# Side-chain substitutions in a minibinder against a response regulator receiver domain

The target is a response regulator receiver domain-containing protein from Chitinophagaceae. Its binding site is a mostly helical surface where leucines and a valine form a nonpolar patch bordered by charged residues.

Target sequence: MKRVLIIDDELDLCLLLKVHLTRKNYDVSLAHTLKEGIAKATQLSPDVLLLDNNLPDGMGWKIVDQLLAVNPAMKITLMSAFKSAHEAEVNDSVIKVLEKPVKLADIDSFL

Starting design, a 71-residue minibinder: MTEREYREIVYPLLDLFAEEFGFTRRQVEMMADEALDWARRRGPTPMELRNRVADIGDEFLAAIDARRAAQ

A model of the two together, with the target as the first chain:
Amino acid sequence: MKRVLIIDDELDLCLLLKVHLTRKNYDVSLAHTLKEGIAKATQLSPDVLLLDNNLPDGMGWKIVDQLLAVNPAMKITLMSAFKSAHEAEVNDSVIKVLEKPVKLADIDSFL
Amino acid sequence: MTEREYREIVYPLLDLFAEEFGFTRRQVEMMADEALDWARRRGPTPMELRNRVADIGDEFLAAIDARRAAQ
């Protein structure tokens, strides 16, 4: 069973994604800050990360390299309200950027 | 929390589920009634209520799946 970590402070979206991915047989964990997310990523070594770019304690894109150092094979979806999040250096083989609002089908394409 | 505050948590989450999972308005109202009845009895925190709403939605989806699999 693949492990998914969702790092996003929008609680309703987190619960939607958790229900959706659990029904697809993923093991889903949630974090609502970057600090909590980094700690859980290190502890759990998830296979997939869904990362919101706007978090209470900073910008998601700033920690992508740190997270990949923990698990280089982790697939990361960065969710952003603005195209400016695409200015971060992004490796399409393990990182995908989705513009909010995200569609579940787009999430599913990179799991 | 007040009844209004319970509804301000329950309905946005169920509306999001309805948009993404295709719930009808009747189904949303049935799930909301269950969640609000539970909230009145239990006096949950906002997070406890959100988790309960999500559980109700997931149970409803599981029931739909079970009916389809039995065809």

Helix 1 of the binder lays L13, L16, F17, E20 and F21 over and around target L15, L16 and V19. Helix 3 adds packing through M47, R50, A54, D58 and L61, with salt bridges from binder R50 to target D12 and from binder D65 to target R23.

All structures and changes in binding described here are computed predictions, not experimental observations. Each trial modifies the current lead, the best design up to that point.

## Trial 1: R50M + A54L + D65E

With R50M + A54L + D65E, predicted affinity falls sharply, and the starting design remains the current lead. In that design, binder R50 touches target L11 and pairs with D12, A54 rests on target L15, and D65 pairs with target R23. The variant has no reliable modelled pose. Lost charge at 50 or crowding at 54 could be responsible, but this trial cannot separate the substitutions.

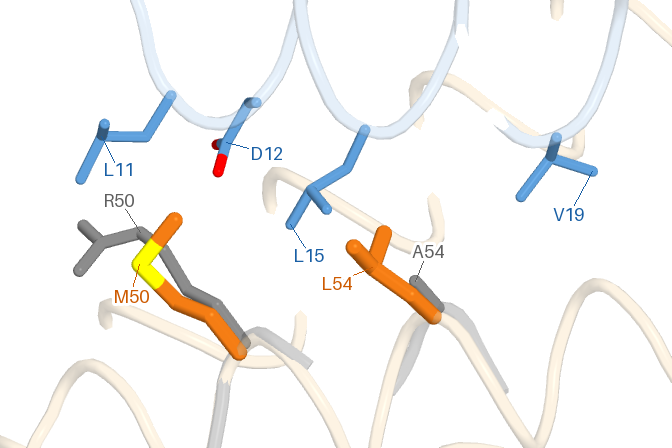
R50M and A54L overlaid on the earlier pose near target L11, D12 and L15, with old side chains gray, new ones orange and target residues blue. Only one of the repeated predictions is pictured each time, with dashes for its possible hydrogen bonds; a bond that most other predictions lack is treated as absent in the text.

## Trial 2: L13M + L16Q + D58Q

L13M + L16Q + D58Q brings a large fall in predicted affinity. Both binder leucines lie against target D12, with L13 also reaching target L15 and L16 meeting target L16; binder D58 rests on target V19. The variant cannot be placed confidently. Polar glutamine may suit the leucine patch poorly, although any of the changes could contribute.

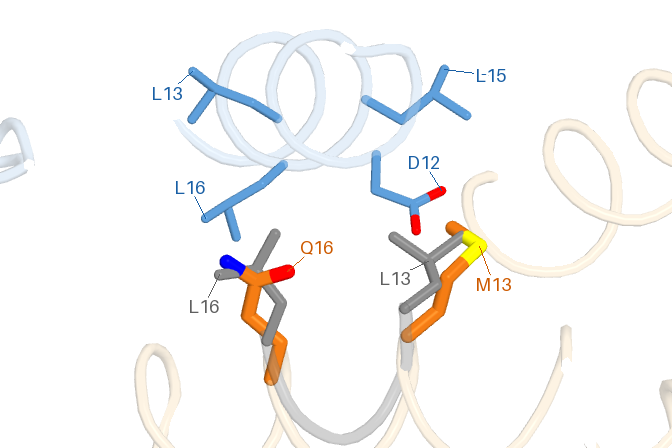
L16Q and L13M beside target D12, L13, L15 and L16.

## Trial 3: P12Y

Under P12Y, predicted affinity falls steeply. The proline in binder helix 1 only grazes target D12, and the tyrosine variant has no dependable bound arrangement. So faint a contact does not explain the loss; perhaps this edge lacks room for an aromatic ring.

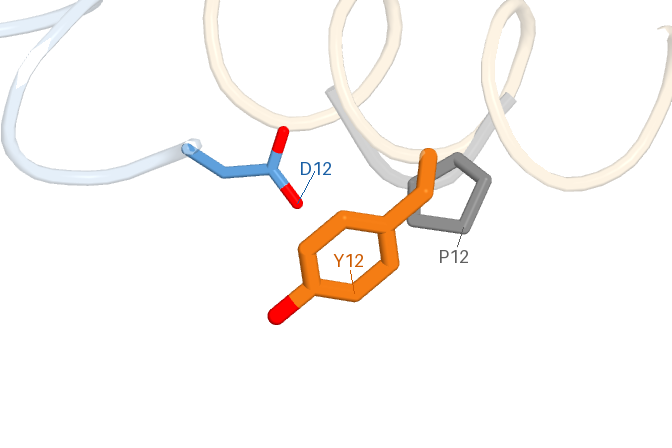
P12Y beside target D12.

## Trial 4: A62P

A62P raises predicted affinity and joins the current lead. Alanine in binder helix 3 scarcely reaches target R23, whereas the proline residue hydrogen-bonds to it through the backbone. The arginine also changes salt-bridge partner, from binder D65 to D58. Proline usually disrupts helices, so the benefit may reflect a local adjustment around R23.

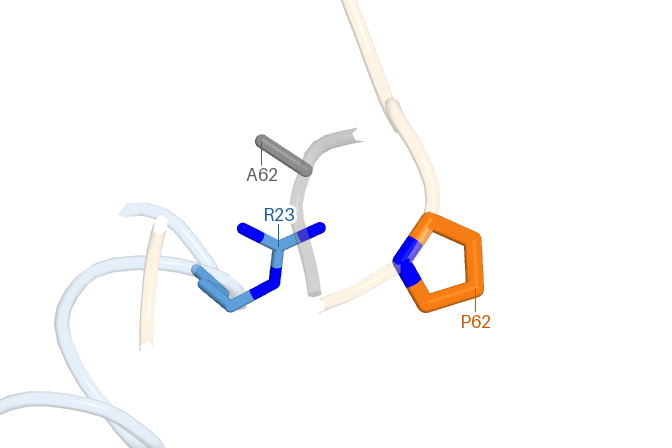
A62P near target R23, with the old binder overlaid on the new pose.

## Trial 5: L16Q + E19N + L61Q

Combining L16Q + E19N + L61Q makes predicted affinity fall far below that of the current lead. Binder L16 normally contacts target D12 and L16, E19 pairs with target K103, and L61 lies along target R23. No trustworthy pose emerges for the variant. Amides replace both nonpolar surface and a charge, plausibly weakening the contributions of both helices.

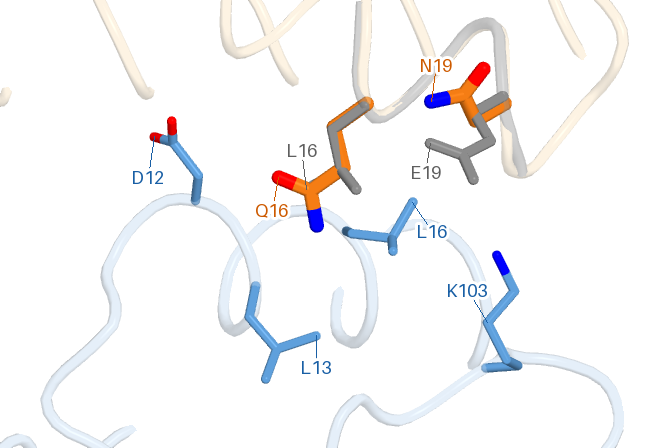
L16Q and E19N overlaid on the earlier pose near target D12, L16 and K103.

## Trial 6: R50M

R50M alone causes a steep fall in predicted affinity. Methionine could imitate the arginine's packing against target L11, but cannot form its salt bridge to target D12, and the pose becomes uncertain. The charge pair therefore seems important, and its loss could be enough to account for trial 1.

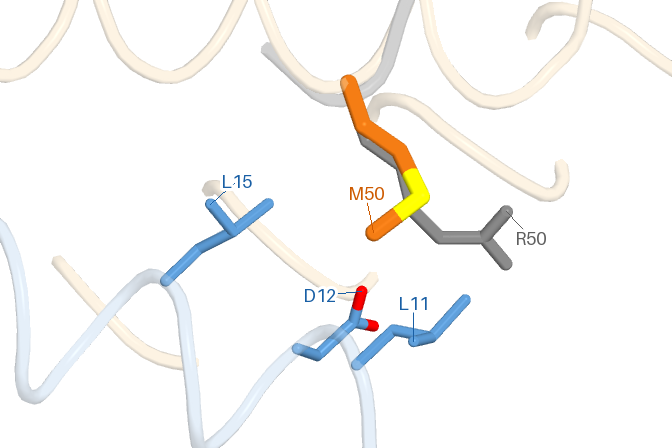
R50M overlaid on the earlier pose near target L11, D12 and L15.

## Trial 7: L13V

With L13V, predicted affinity falls substantially. Valine keeps the leucine's contact with target D12, but farther along helix 1, binder F21 loses target L104. Shorter, branched nearer the backbone and less suited to helices, valine may change how this helix sits.

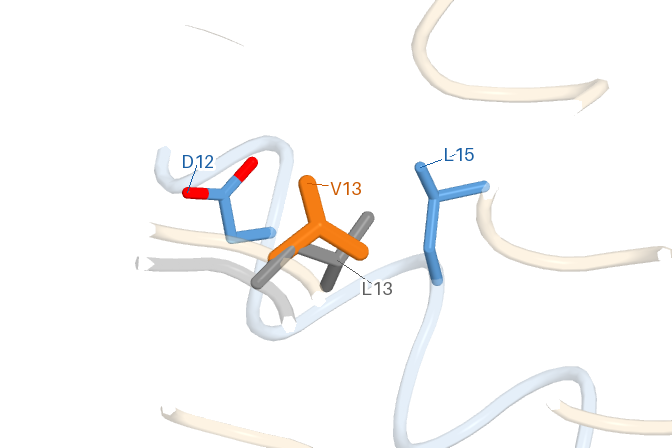
L13V beside target D12 and L15.

## Trial 8: E19D

E19D leaves predicted affinity about the same and is not carried forward. Binder E19 forms a salt bridge with target K103, while the shorter aspartate finds no lasting partner. This bridge appears to contribute little, as is common for charge pairs exposed to water.

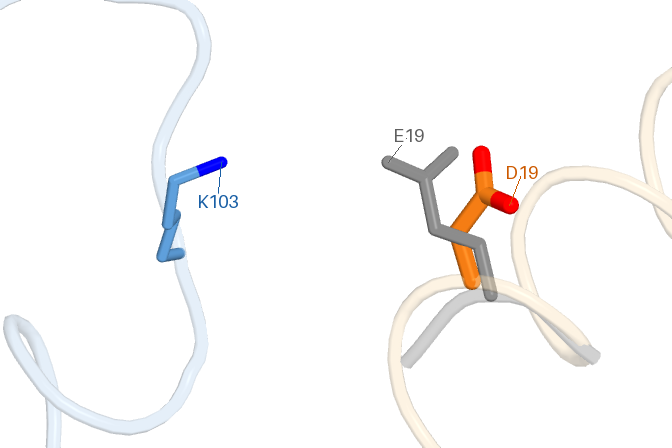
E19D beside target K103.

## Trial 9: L16R + A63E

After L16R + A63E, predicted affinity falls sharply. Binder L16 had rested against target D12 and L16, while A63 only brushed target R23. Although each new charge might seem to complement a nearby target residue, no convincing pose results. Putting arginine on the leucine patch is a plausible cause, though it is not tested alone.

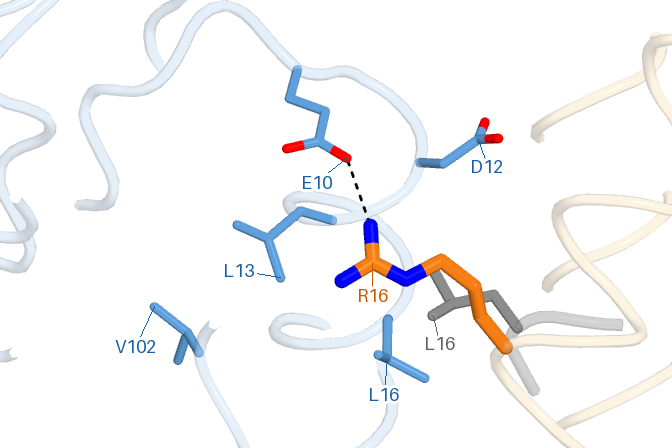
L16R among target E10, D12, L13, L16 and V102.

## Trial 10: D65L

D65L produces a large fall in predicted affinity. In the current lead, this helix 3 aspartate has no persistent target contact, and leucine makes none either. The contacts leave the result unexplained.

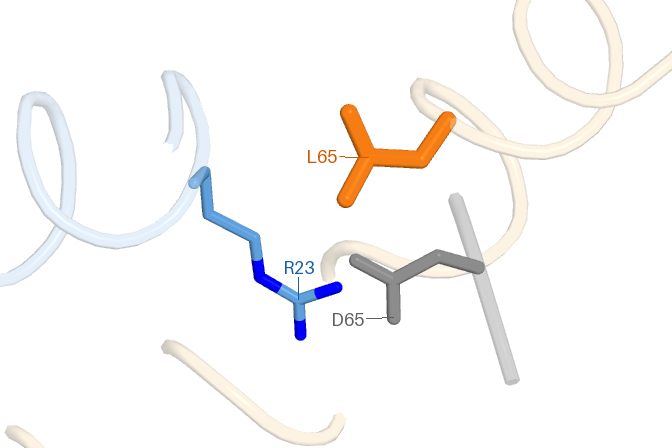
D65L near target R23, with the old binder overlaid on the new pose.

## Trial 11: A63I

When A63I is introduced, predicted affinity falls a long way. Isoleucine loses the alanine's faint contact with target R23, while binder D65 regains its salt bridge to that arginine. These changes do not account for the fall, but they show that an added bridge need not improve a design.

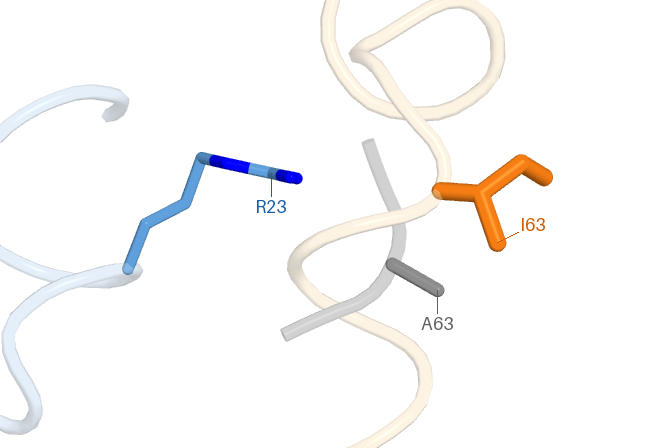
A63I near target R23.

## Trial 12: P12R + E20L + D58P

For P12R + E20L + D58P, the fall in predicted affinity is large. Binder P12 lies at the fringe of target D12. Binder E20 contacts target L16 and L104 and pairs with K103, while binder D58 touches target V19 and holds R23 by a salt bridge and a backbone hydrogen bond. The variant's placement is unresolved. Lost charge pairs or another proline in helix 3 could contribute, as could bulk at position 12.

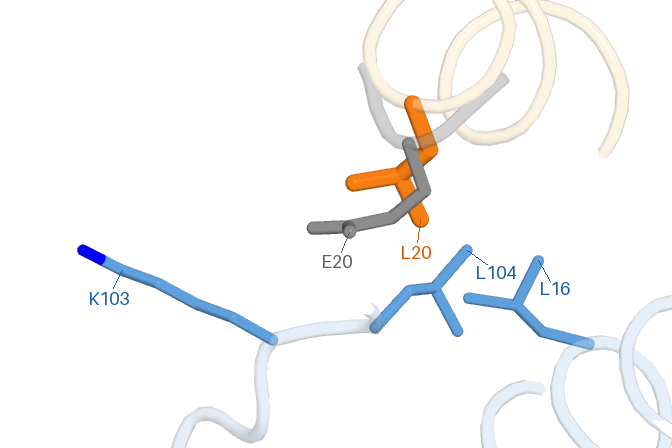
E20L beside target L16, K103 and L104.

## Trial 13: R42E + D58L

With R42E + D58L, predicted affinity rises, and both substitutions join A62P in the current lead. Binder L58 gives up the aspartate's polar bonds to target R23 but extends its packing from target V19 to T22. Elsewhere, binder L13 gains target L15 and binder F21 loses target L104. Position 42, in helix 2, has no regular target contact before or after. Better nonpolar coverage around V19 is a reasonable explanation, although the charge reversal at 42 may also matter.

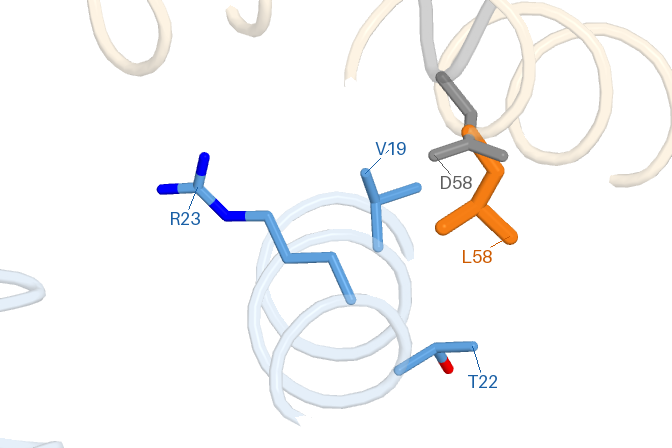
D58L beside target V19, T22 and R23.

## Trial 14: L16Y + F21Y

L16Y + F21Y lowers predicted affinity greatly. Binder Y16 retains the contacts with target D12 and L16. Binder Y21 keeps the phenylalanine's packing on target L16, V19 and H20, adds L104, and hydrogen-bonds to the target backbone at L16 and H20. The richer contacts do not explain the fall; crowding or the cost of stripping water from hydroxyl groups might.

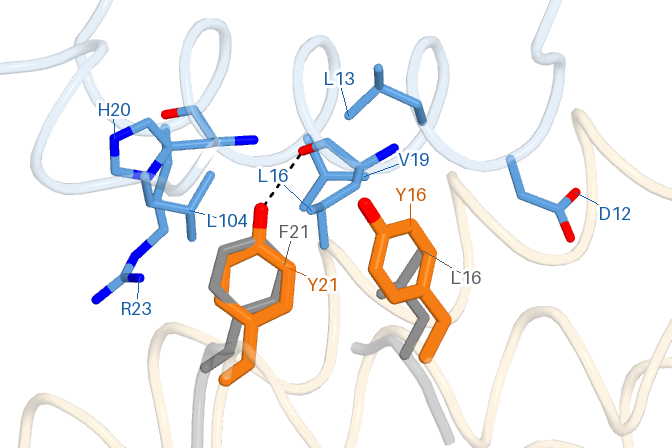
F21Y and L16Y near target D12, L16, V19, H20 and L104.

## Trial 15: D65I

Under D65I, predicted affinity falls. In this lead, binder D65 again pairs with target R23, which isoleucine only skims; binder F21 meanwhile recovers target L104. The lost bridge may contribute, but D65L fares badly with no bridge to lose, suggesting a broader intolerance of nonpolar residues here.

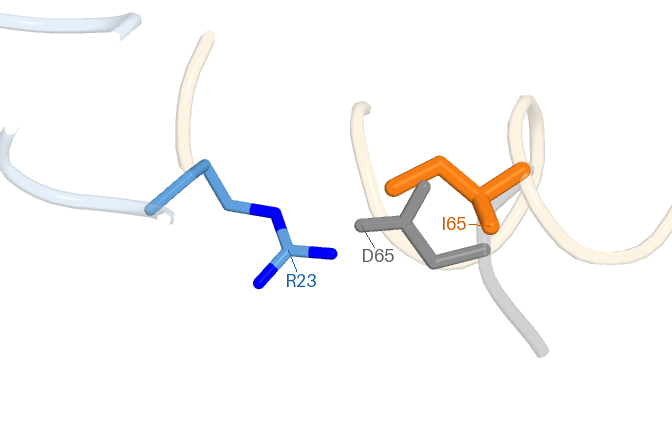
D65I beside target R23.

## Trial 16: E20G

With E20G, predicted affinity is essentially unchanged, so the current lead stands. Glycine loses the glutamate's packing against target L16 and only grazes L104, while binder F21 gains contact with L104. Either the glutamate contributes little or its neighbour compensates.

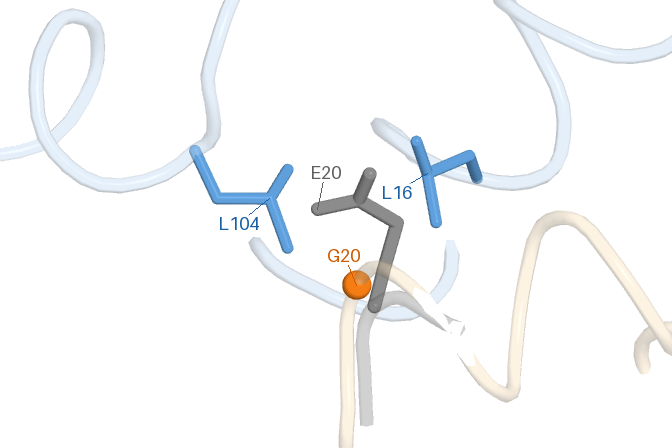
E20G beside target L16 and L104.

## Trial 17: F60E + P62A + R68E

F60E + P62A + R68E gives a rise in predicted affinity and becomes the current lead. None of these helix 3 positions holds a stable target contact before or after, yet binder E20 and F21 both gain packing against target L104. Restoring alanine may regularize the helix, and the glutamates may alter overall electrostatics, but their effects cannot be separated.

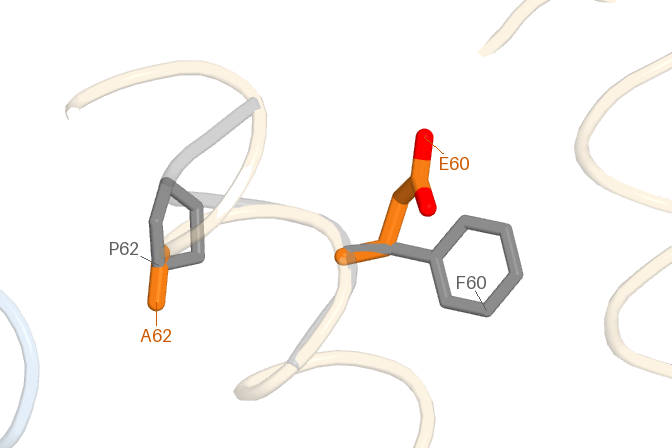
P62A and F60E, with no target residue close enough to be drawn.

## The design with R42E + D58L + F60E + R68E

The best design overall comes from trial 17, with predicted affinity far above the start and a confidently modelled interface. It carries R42E + D58L + F60E + R68E, position 62 having returned to alanine.

Final sequence: MTEREYREIVYPLLDLFAEEFGFTRRQVEMMADEALDWARREGPTPMELRNRVADIGLEELAAIDAREAAQ

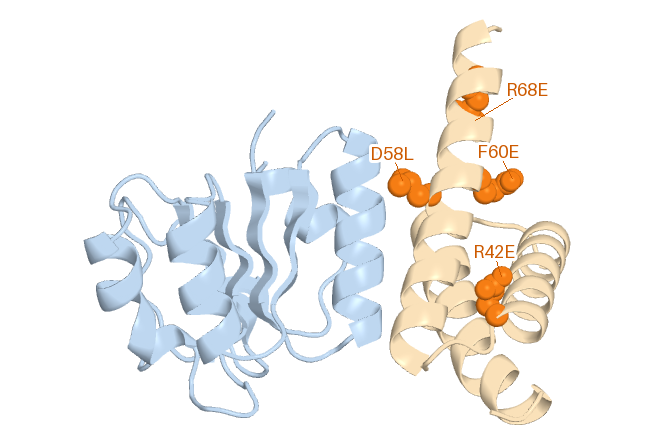
The final complex, with the target pale blue, the binder pale orange and side chains that differ from the start as orange spheres.

The predictions favor a nonpolar centre, with binder L13, L16, F17 and F21 covering target L15, L16, V19 and L104. On helix 3, M47 and A54 meet target L11 and L15, L58 spans target V19, T22 and R23, and L61 also lies against R23. Support for F17 and M47 is structural only, and substitutions at binder positions 16, 21, 54, 58 and 61 are tested only in combinations.

At the borders, the predictions favor arginine at binder position 50, opposite target D12, and aspartate at 65, near target R23. Binder positions 19 and 20 each tolerate a shorter residue. The changes to avoid are removing the charge at 50, shortening 13 to valine, adding bulk at 12 or 63, and making 65 nonpolar. Every combination that puts glutamine, arginine or tyrosine at binder position 16 also lowers predicted affinity, leaving leucine the best-supported choice there.